A surface that mixes acidic and basic side chains with small nonpolar patches poses an awkward problem, because a binder must cover the patches without stranding the charges. The target here, an SDR family NAD(P)-dependent oxidoreductase from Pseudomonadota (possibly a single domain), presented such a site. All structures and outcomes below were computed rather than measured, and real binding may differ.

Target sequence: MSQTMTTSPQHDLPFAGRVAIVTGAASGIGLATVELLHAQGARIVAVGRGDNVKALARDSIVPLVADVAQEASAARAVDTALSEFGQLDILVNNAVSSSTALGRDEP

Starting antibody Fv, numbered sequentially along each chain: VH: QVKLVQSGAEVKKPGASVKVSCKASGYTFTRYRIAWVRQAPGQGLEWIGEILLKYDYTNYAQKFQGRATMTADTSTSTVYMELSSLRSEDTAVYYCARDNDAGGAGAVWGQGTTVTVSS VL: DIQMTQSPSSLSASVGDRVTITCQASQDVFFHLNWYQQKPGKAPKLLIYYAGHLQSGVPSRFSGSGSGTDYTFTISSLQPEDIATYYCQQSLLGPMTFGGGTKVEIK

This is the structural model for those sequences.
């Protein structure tokens, strides 16, 4: 019978068994959100526009390169969560696309 | 028994290139990232770059951009690291390492390849 | 690039002593902080990953803790076979930089 080490992260974590999609995941608030949820036991589909989101790949983090301004990207993210983790519990929409609410579509 | 076996020692002149191999066995080759790390004599560990085959991704430290190229041959389960325009400060032991996927840490290491750059 | 400041650069301690090594990152690494042992002429060996998880086969006298930018590695009772150089490494995003190392010797 082994004892839980006091220097290890909590073994019974708040988001254990939860699956999240996080958009805008490769930097800034999105990256922080991915890593904080991951530290709390979540499994994550990390969505970003560029290849650099692939650096986040872990057992519990599946990267997806997609432009979330496109409706098809949302479906791909859901399909990825279902195929990789069997469920989806949480959506964090943190991405800012070239067609953000602050402005108009980029040319 | 996960294993990484590297190619043998190399002696090169300044300006040449070297290509080090890292043959993997005992696991699904394409599922894990392979990193390259070097250690100059008497110095610490220096990260060169990584290849993550599952997602067709490579990433290099800025210092090695344009000089280092990592490739893989899935039919032989082998990763290669080529370093061009060699200088005497490139003299080091070069290691490949496979991550543990859960934490991105180098859990399995090759035995090292000594590359000596001298005139 | 994330800078890793490891201290001390060397230490001497007696068998049975508690040894503590620290590592400070220039930005939050979200528990992606690993500890390696390296003996002369050998490849590094992973001891601790994700700040506090003990790698399989590693003795329980080794532990890690920390969060954010500040991480600690501890040997609870130094043994003669623990003479080595120890390195921290962040593995959040590349370049996955190492600390400068800590050479541990027996008095």
């Amino acid at each position: 019978m082994s004892q839980t080490m006091t220097t290890s992260p909590q073994h019974d974590l708040p988001f254990a068994g939860r699956v999240a999609i996080v958009t805008g995941a490769a930097s800034g608030i999105g990256l922080a959100t991915v890593e904080l949820l991951h530290a709390q036991g979540a499994r994550i589909v990390a969505v970003g526009r560029g290849d650099n989101v692939k650096a986040l790949a872990r057992d519990s983090i599946v990267p997806l390169v997609a432009d979330v301004a496109q409706e098809a990207s949302a479906a791909r993210a859901v399909d990825t969560a279902l195929s990789e983790f069997g469920q989806l519990d949480i959506l964090v929409n943190n991405a800012v696309s070239s067609s953000t609410a602050l402005g108009r579509d980029e040319p | 028994q996960v294993k990484l076996v590297q190619s043998g020692a190399e002696v090169k002149k300044p300006g040449a290139s070297v290509k080090v191999s890292c043959k993997a066995s005992g696991y699904t080759f394409t599922r894990y990232r392979i990193a390259w790390v070097r250690q100059a004599p008497g110095q610490g560990l220096e990260w060169i770059g990584e290849i993550l085959l599952k997602y067709d991704y490579t990433n290099y430290a800025q210092k090695f951009q344009g000089r280092a190229t990592m490739t893989a041959d899935t039919s032989t389960s082998t990763v290669y690291m080529e370093l061009s325009s060699l200088r005497s400060e490139d003299t080091a032991v070069y290691y490949c390492a496979r991550d543990n996927d859960a934490g991105g840490a180098g859990a399995v290491w090759g035995q090292g390849t000594t590359v000596t750059v001298s005139s | 690039d994330i800078q890793m400041t490891q201290s001390p650069s060397s230490l001497s301690a007696s068998v049975g002593d508690r040894v503590t090594i620290t590592c400070q990152a220039s930005q939050d690494v979200f528990f992606h902080l690993n500890w390696y042992q390296q003996k002369p002429g050998k490849a590094p060996k992973l001891l601790i990953y994700y700040a506090g998880h003990l790698q399989s086969g590693v003795p329980s006298r080794f532990s890690g803790s920390g969060s954010g930018t500040d991480y600690t590695f501890t040997i609870s009772s130094l043994q003669p076979e623990d003479i080595a150089t120890y390195y921290c490494q962040q593995s959040l995003l590349g370049p996955m930089t190492f600390g400068g190392g800590t050479k541990v010797e027996i008095k």

Initially, heavy-chain Tyr55 and Tyr57 in CDR-H2 lay around target Lys54, while the light-chain loops met the helix bearing target Glu35, His38 and Ala39. Each mutant was made from the incumbent, the best design up to that point.

Light-chain L92I, in CDR-L3, scored below the starting design. Both isomers rested against target Glu35, but light-chain Tyr50 lost target His38 and light-chain His32 stopped packing against target Arg58. Branching nearer the backbone may have disturbed these neighbors, and a new salt bridge from heavy-chain Arg31 to target Asp59 did not compensate.

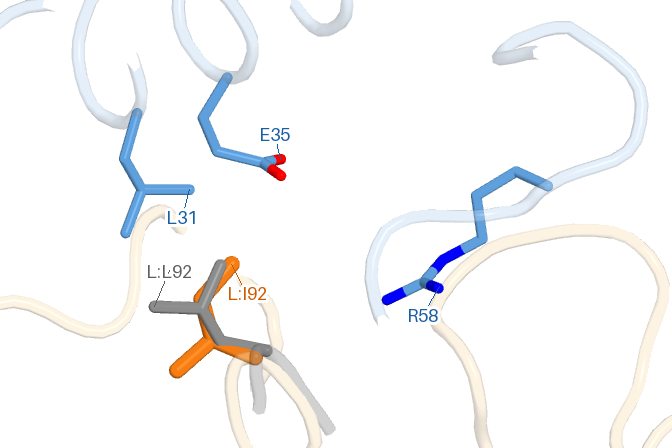
Light-chain L92I is shown near target Leu31, Glu35 and Arg58, with the old side chain gray, the new one orange and target residues blue. Here and below, any dashes link polar atoms that lie close in one sampled model; a bond that most other predictions lack is treated as absent in the text.

The light-chain Y50H mutant was predicted to bind more weakly. This CDR-L2 tyrosine had leaned against target His38 and hydrogen-bonded to it, whereas histidine found no lasting partner and the pose shifted. The shorter ring probably lacked the reach.

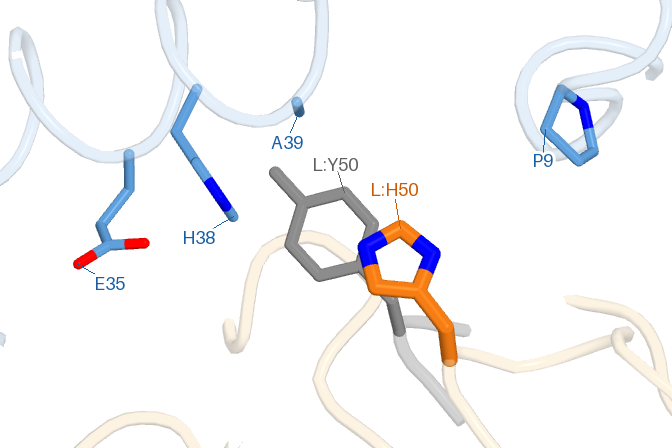
Light-chain Y50H is shown with target Pro9, Glu35, His38 and Ala39.

Heavy-chain D99I and A102G, combined with light-chain H53S and L92F, were computed to be strongly unfavorable. Light-chain His53 and Leu92 had contacted target Pro9 and Glu35, respectively, while the two CDR-H3 residues had made little or no contact. The mutant could not be placed reliably on the target, and no single swap could be blamed.

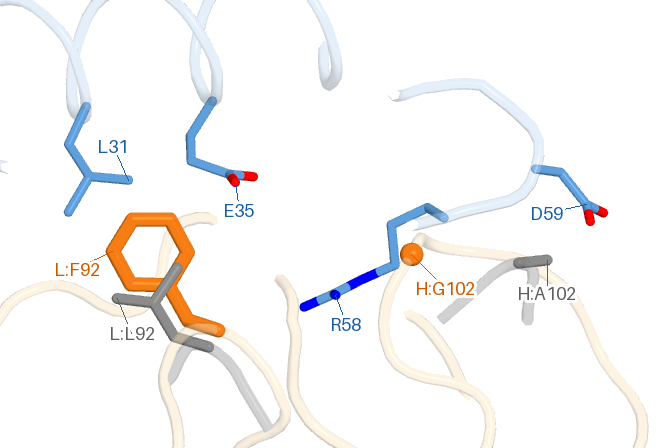
Light-chain L92F and heavy-chain A102G are overlaid on the earlier pose, near target Leu31, Glu35, Arg58 and Asp59.

Heavy-chain Y57W scored far below the incumbent. Tyrosine had spanned target Asp51, Asn52, Lys54 and Ala55. Tryptophan gave up Asp51, the pose moved, and light-chain His32 lost its packing against target Arg58, suggesting that the larger ring fitted this helical surface poorly.

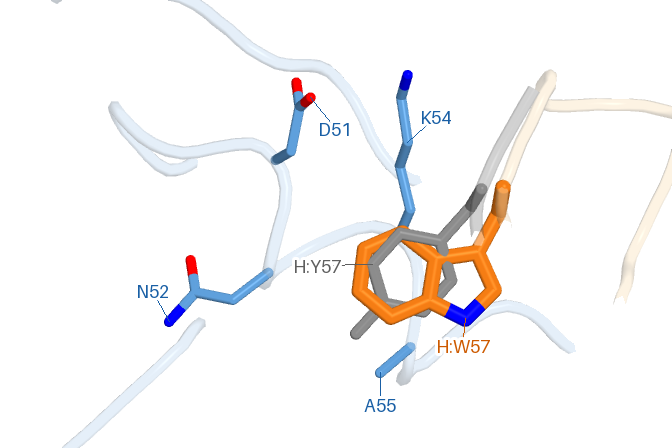
Heavy-chain Y57W appears beside target Asp51, Asn52, Lys54 and Ala55.

A mutant joining heavy-chain D101E with light-chain F31Y, H32R and G52A was predicted to bind more tightly and became the incumbent. In CDR-L1, Arg32 replaced histidine's hydrogen bonds to target Glu35 and Arg58 with a salt bridge to Glu35, although it lay against the similarly charged Arg58. Light-chain Tyr31 kept target Ala39, reached Gln3 and Met5, and hydrogen-bonded to the Gln3 backbone, presumably through its added hydroxyl. Light-chain Ala52 settled against target Met5 and Thr6, whereas heavy-chain Glu101 lost the backbone hydrogen bond that aspartate had made to target Asp59.

In the shifted pose, light-chain Tyr50 and Ala51 also met target Met5, and light-chain Phe30 reached Leu36. Broader nonpolar contact and the charge pair may both have helped, but the swaps were carried forward together without being separated.

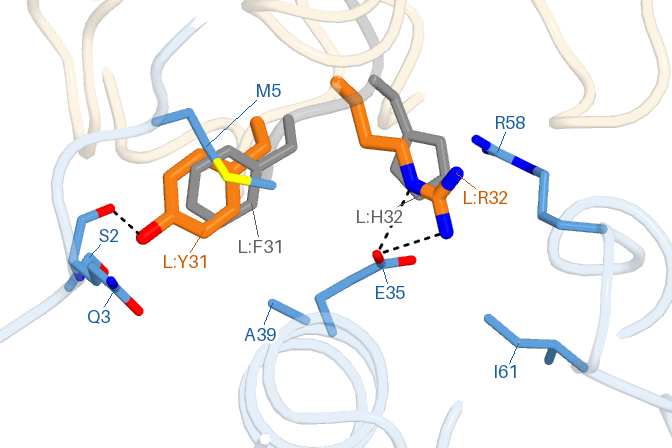
Light-chain H32R and F31Y are shown with target residues including Gln3, Met5, Glu35, Ala39 and Arg58.

With heavy-chain Y57T and A102D plus light-chain F30M and Y50F, the design scored far below the new incumbent. No dependable pose emerged. The swaps removed rings that had covered the target's Asp51 region and its Ala32, Glu35 and Leu36, deleted the hydroxyl that probably bonded to target His38, and put an acid near target Asp59. Any of these could have contributed.

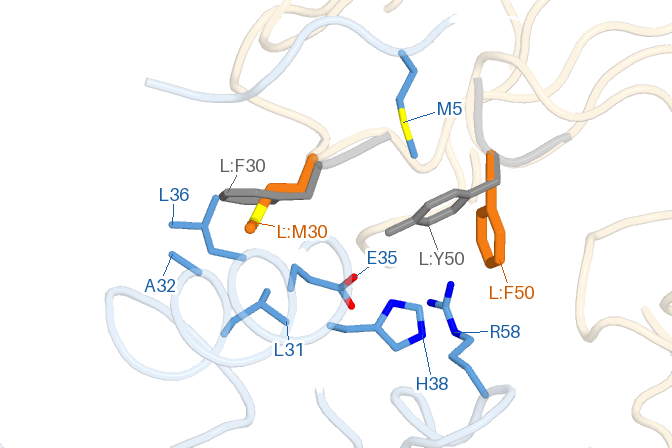
Light-chain Y50F and F30M are overlaid on the earlier pose, near target Met5, Ala32, Glu35, Leu36 and His38.

Heavy-chain Y57N together with light-chain F30L, Y31L and R32I was computed to be highly unfavorable. The CDR-L1 rings that had covered target Ala32, Leu36 and Ala39 were gone, as were the charge paired with Glu35 and the CDR-H2 ring beside Asn52. The binder's placement became uncertain, and the individual costs remained unknown.

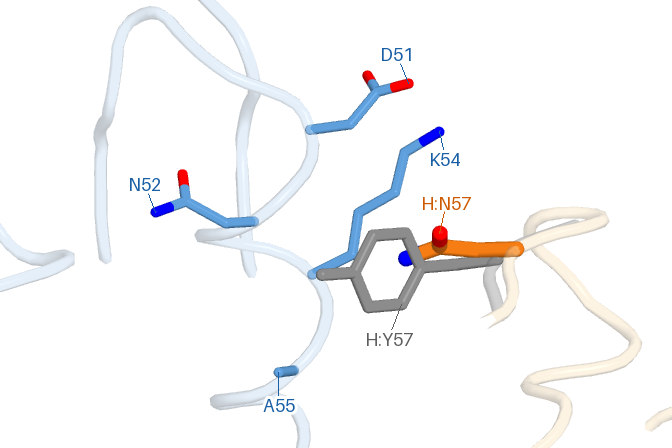
Heavy-chain Y57N is superimposed on the earlier pose beside target Asp51, Asn52, Lys54 and Ala55.

The heavy-chain Y57V mutant was predicted to bind much more weakly. Valine retained only target Lys54, losing Asp51, Asn52 and Ala55, and the binder adopted a different pose. Since tryptophan had also fared badly, this position seemed to need tyrosine's particular size and polarity.

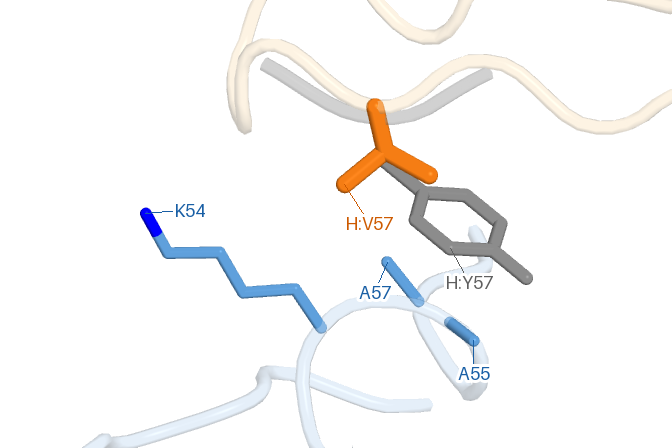
Heavy-chain Y57V is shown near target Lys54, Ala55 and Ala57, with the old binder laid onto the new pose.

In CDR-H3, heavy-chain G103F scored far below the incumbent. Glycine had only grazed target Arg58, and phenylalanine gained contact with His38. Light-chain Arg32 also engaged target Glu35 further, but light-chain Phe30 lost Glu35 and Leu36, light-chain Tyr31 lost Ala39, and heavy-chain Glu101 approached the acidic Asp59. The added bulk apparently cost more than it supplied.

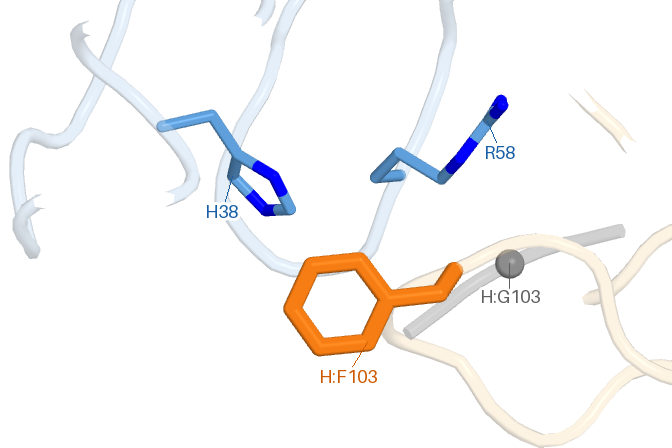
Heavy-chain G103F is shown near target His38 and Arg58, with the old binder laid onto the new pose.

Combining heavy-chain Y55R and Y57I with light-chain D28Y and F30H was computed to be very unfavorable. The tyrosines had covered the target around Lys54 and Pro63, and light-chain Phe30 had rested on the Glu35 helix, while light-chain Asp28 had merely brushed target Ser2. Lost aromatic packing was a plausible cause, though there was no trustworthy pose to confirm it.

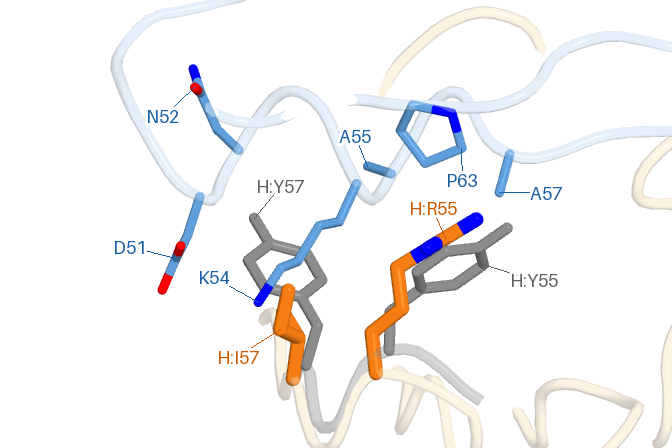
Heavy-chain Y55R and Y57I are overlaid on the earlier pose, near target Asp51, Asn52, Lys54, Ala55, Ala57 and Pro63.

Light-chain R32E scored above the incumbent and replaced it. Arginine had paired with target Glu35 while sitting close to Arg58. Glutamate reversed the arrangement, forming a salt bridge with Arg58 while sitting close to Glu35. Each thus faced both attraction and repulsion, and the result suggested that target Arg58 was the more valuable partner, perhaps because heavy-chain Arg33 already placed positive charge beside it.

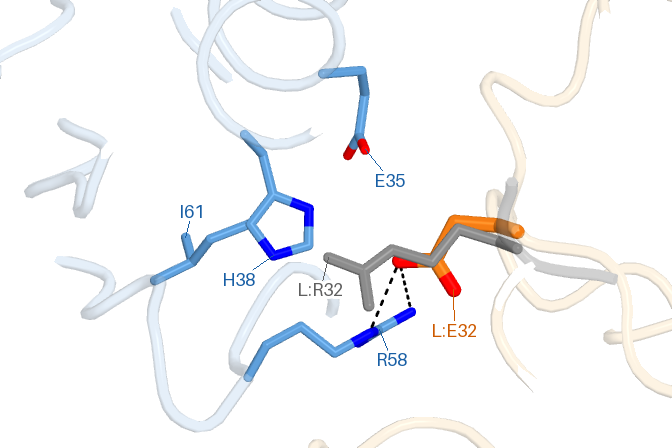
Light-chain R32E appears with target Glu35, His38, Arg58 and Ile61.

With light-chain Y31S, the design was predicted to bind far more weakly. In this incumbent, tyrosine lay against target Ala39, whereas serine held no consistent contact. The pose shifted and light-chain Glu32 pressed against target Glu35, so the ring may have helped to position CDR-L1.

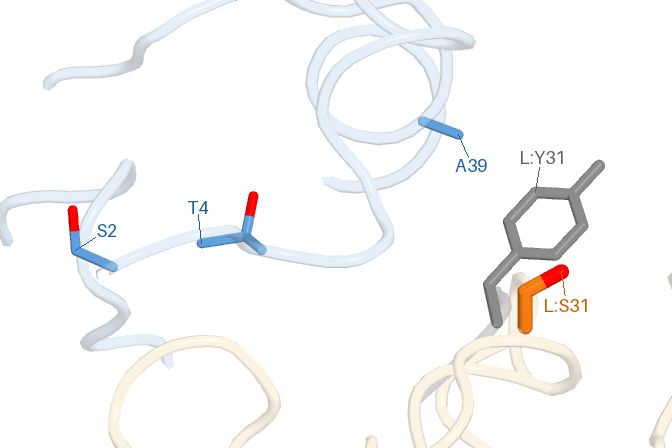
Light-chain Y31S is shown with target Ser2, Thr4 and Ala39.

The CDR-H1 swap, heavy-chain R33N, was computed to be strongly unfavorable. Despite its proximity to target Arg58, arginine had hydrogen-bonded to the backbone of target Ala55 and Ala57. Asparagine was probably too short to do the same, and the mutant had no well-defined pose.

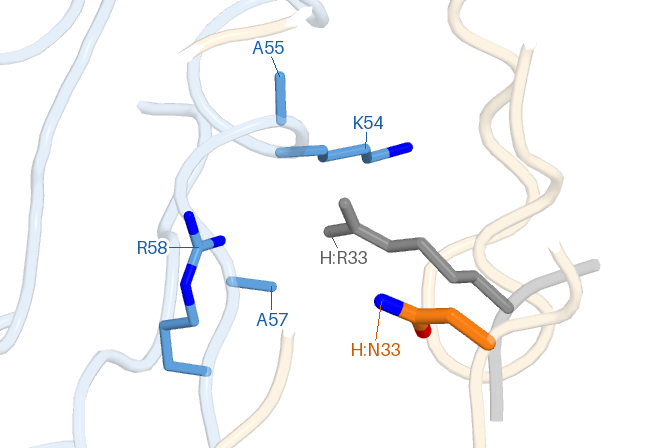
Heavy-chain R33N appears beside target Lys54, Ala55, Ala57 and Arg58.

Heavy-chain A102G scored below the incumbent. By this stage the CDR-H3 alanine shared a backbone-to-backbone hydrogen bond with target Asp59. Glycine lost it, possibly because the loop became more flexible. Heavy-chain Arg31 gained a salt bridge to Asp59, but heavy-chain Glu101 also brought its negative charge near that residue.

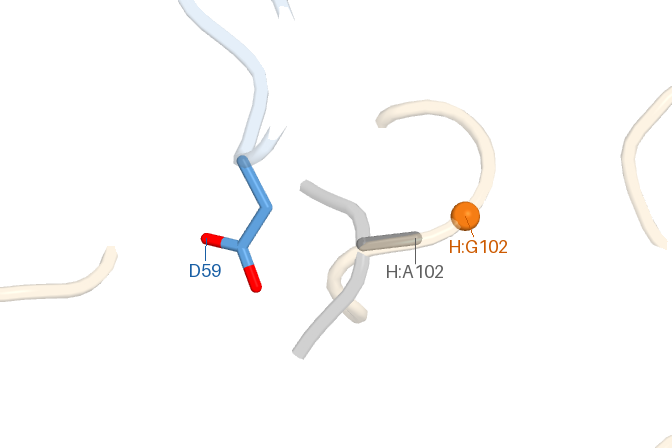
Heavy-chain A102G is shown with target Asp59.

The heavy-chain Y55G mutant was predicted to bind much more weakly. Tyrosine had lain against target Lys54, Ala57 and Pro63, with its backbone hydrogen-bonded to Lys54. Glycine could in principle keep that bond, yet no reliable pose was found, which pointed to a role for the ring in packing or in shaping the loop.

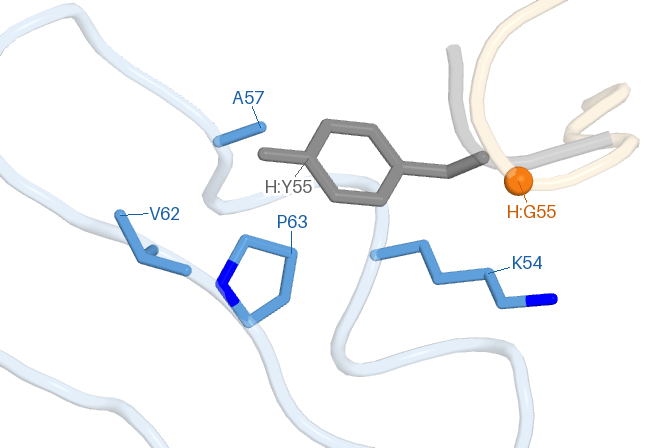
Heavy-chain Y55G is overlaid on the earlier pose, near target Lys54, Ala57, Val62 and Pro63.

The best design overall carried heavy-chain D101E and light-chain F31Y, H32E and G52A. It scored above the starting design, and its interface was predicted with confidence.

Final sequence: VH: QVKLVQSGAEVKKPGASVKVSCKASGYTFTRYRIAWVRQAPGQGLEWIGEILLKYDYTNYAQKFQGRATMTADTSTSTVYMELSSLRSEDTAVYYCARDNEAGGAGAVWGQGTTVTVSS VL: DIQMTQSPSSLSASVGDRVTITCQASQDVFYELNWYQQKPGKAPKLLIYYAAHLQSGVPSRFSGSGSGTDYTFTISSLQPEDIATYYCQQSLLGPMTFGGGTKVEIK

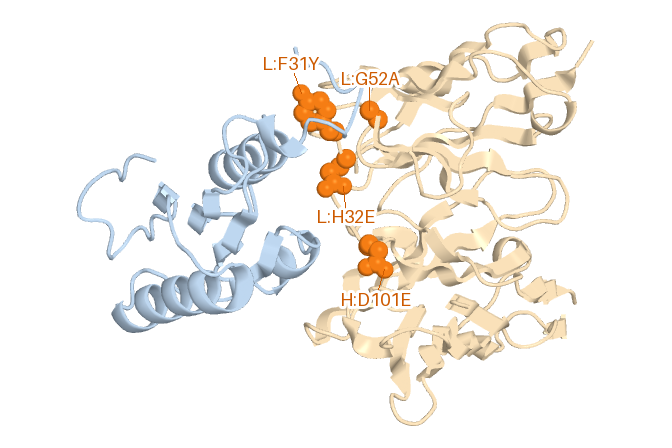
The whole final complex is shown with the target pale blue, the binder pale orange and side chains that differ from the start as orange spheres.

Taken together, the predictions favored aromatic rings laid over the target's helices, supported by hydrogen bonds to its backbone. On the heavy chain, this meant Tyr55 and Tyr57 around target Lys54, the long donor Arg33 reaching Ala55 and Ala57, and alanine rather than glycine at position 102 beside Asp59. On the light chain, it meant Tyr31 over target Ala39, Tyr50 at His38, leucine rather than isoleucine at position 92, and an acid at position 32 to pair with Arg58. Light-chain Phe30 covered target Ala32, Glu35 and Leu36, although it was never varied alone. The predictions disfavored shrinking the contact tyrosines, enlarging heavy-chain Tyr57, shortening heavy-chain Arg33 and placing a bulky ring at heavy-chain position 103.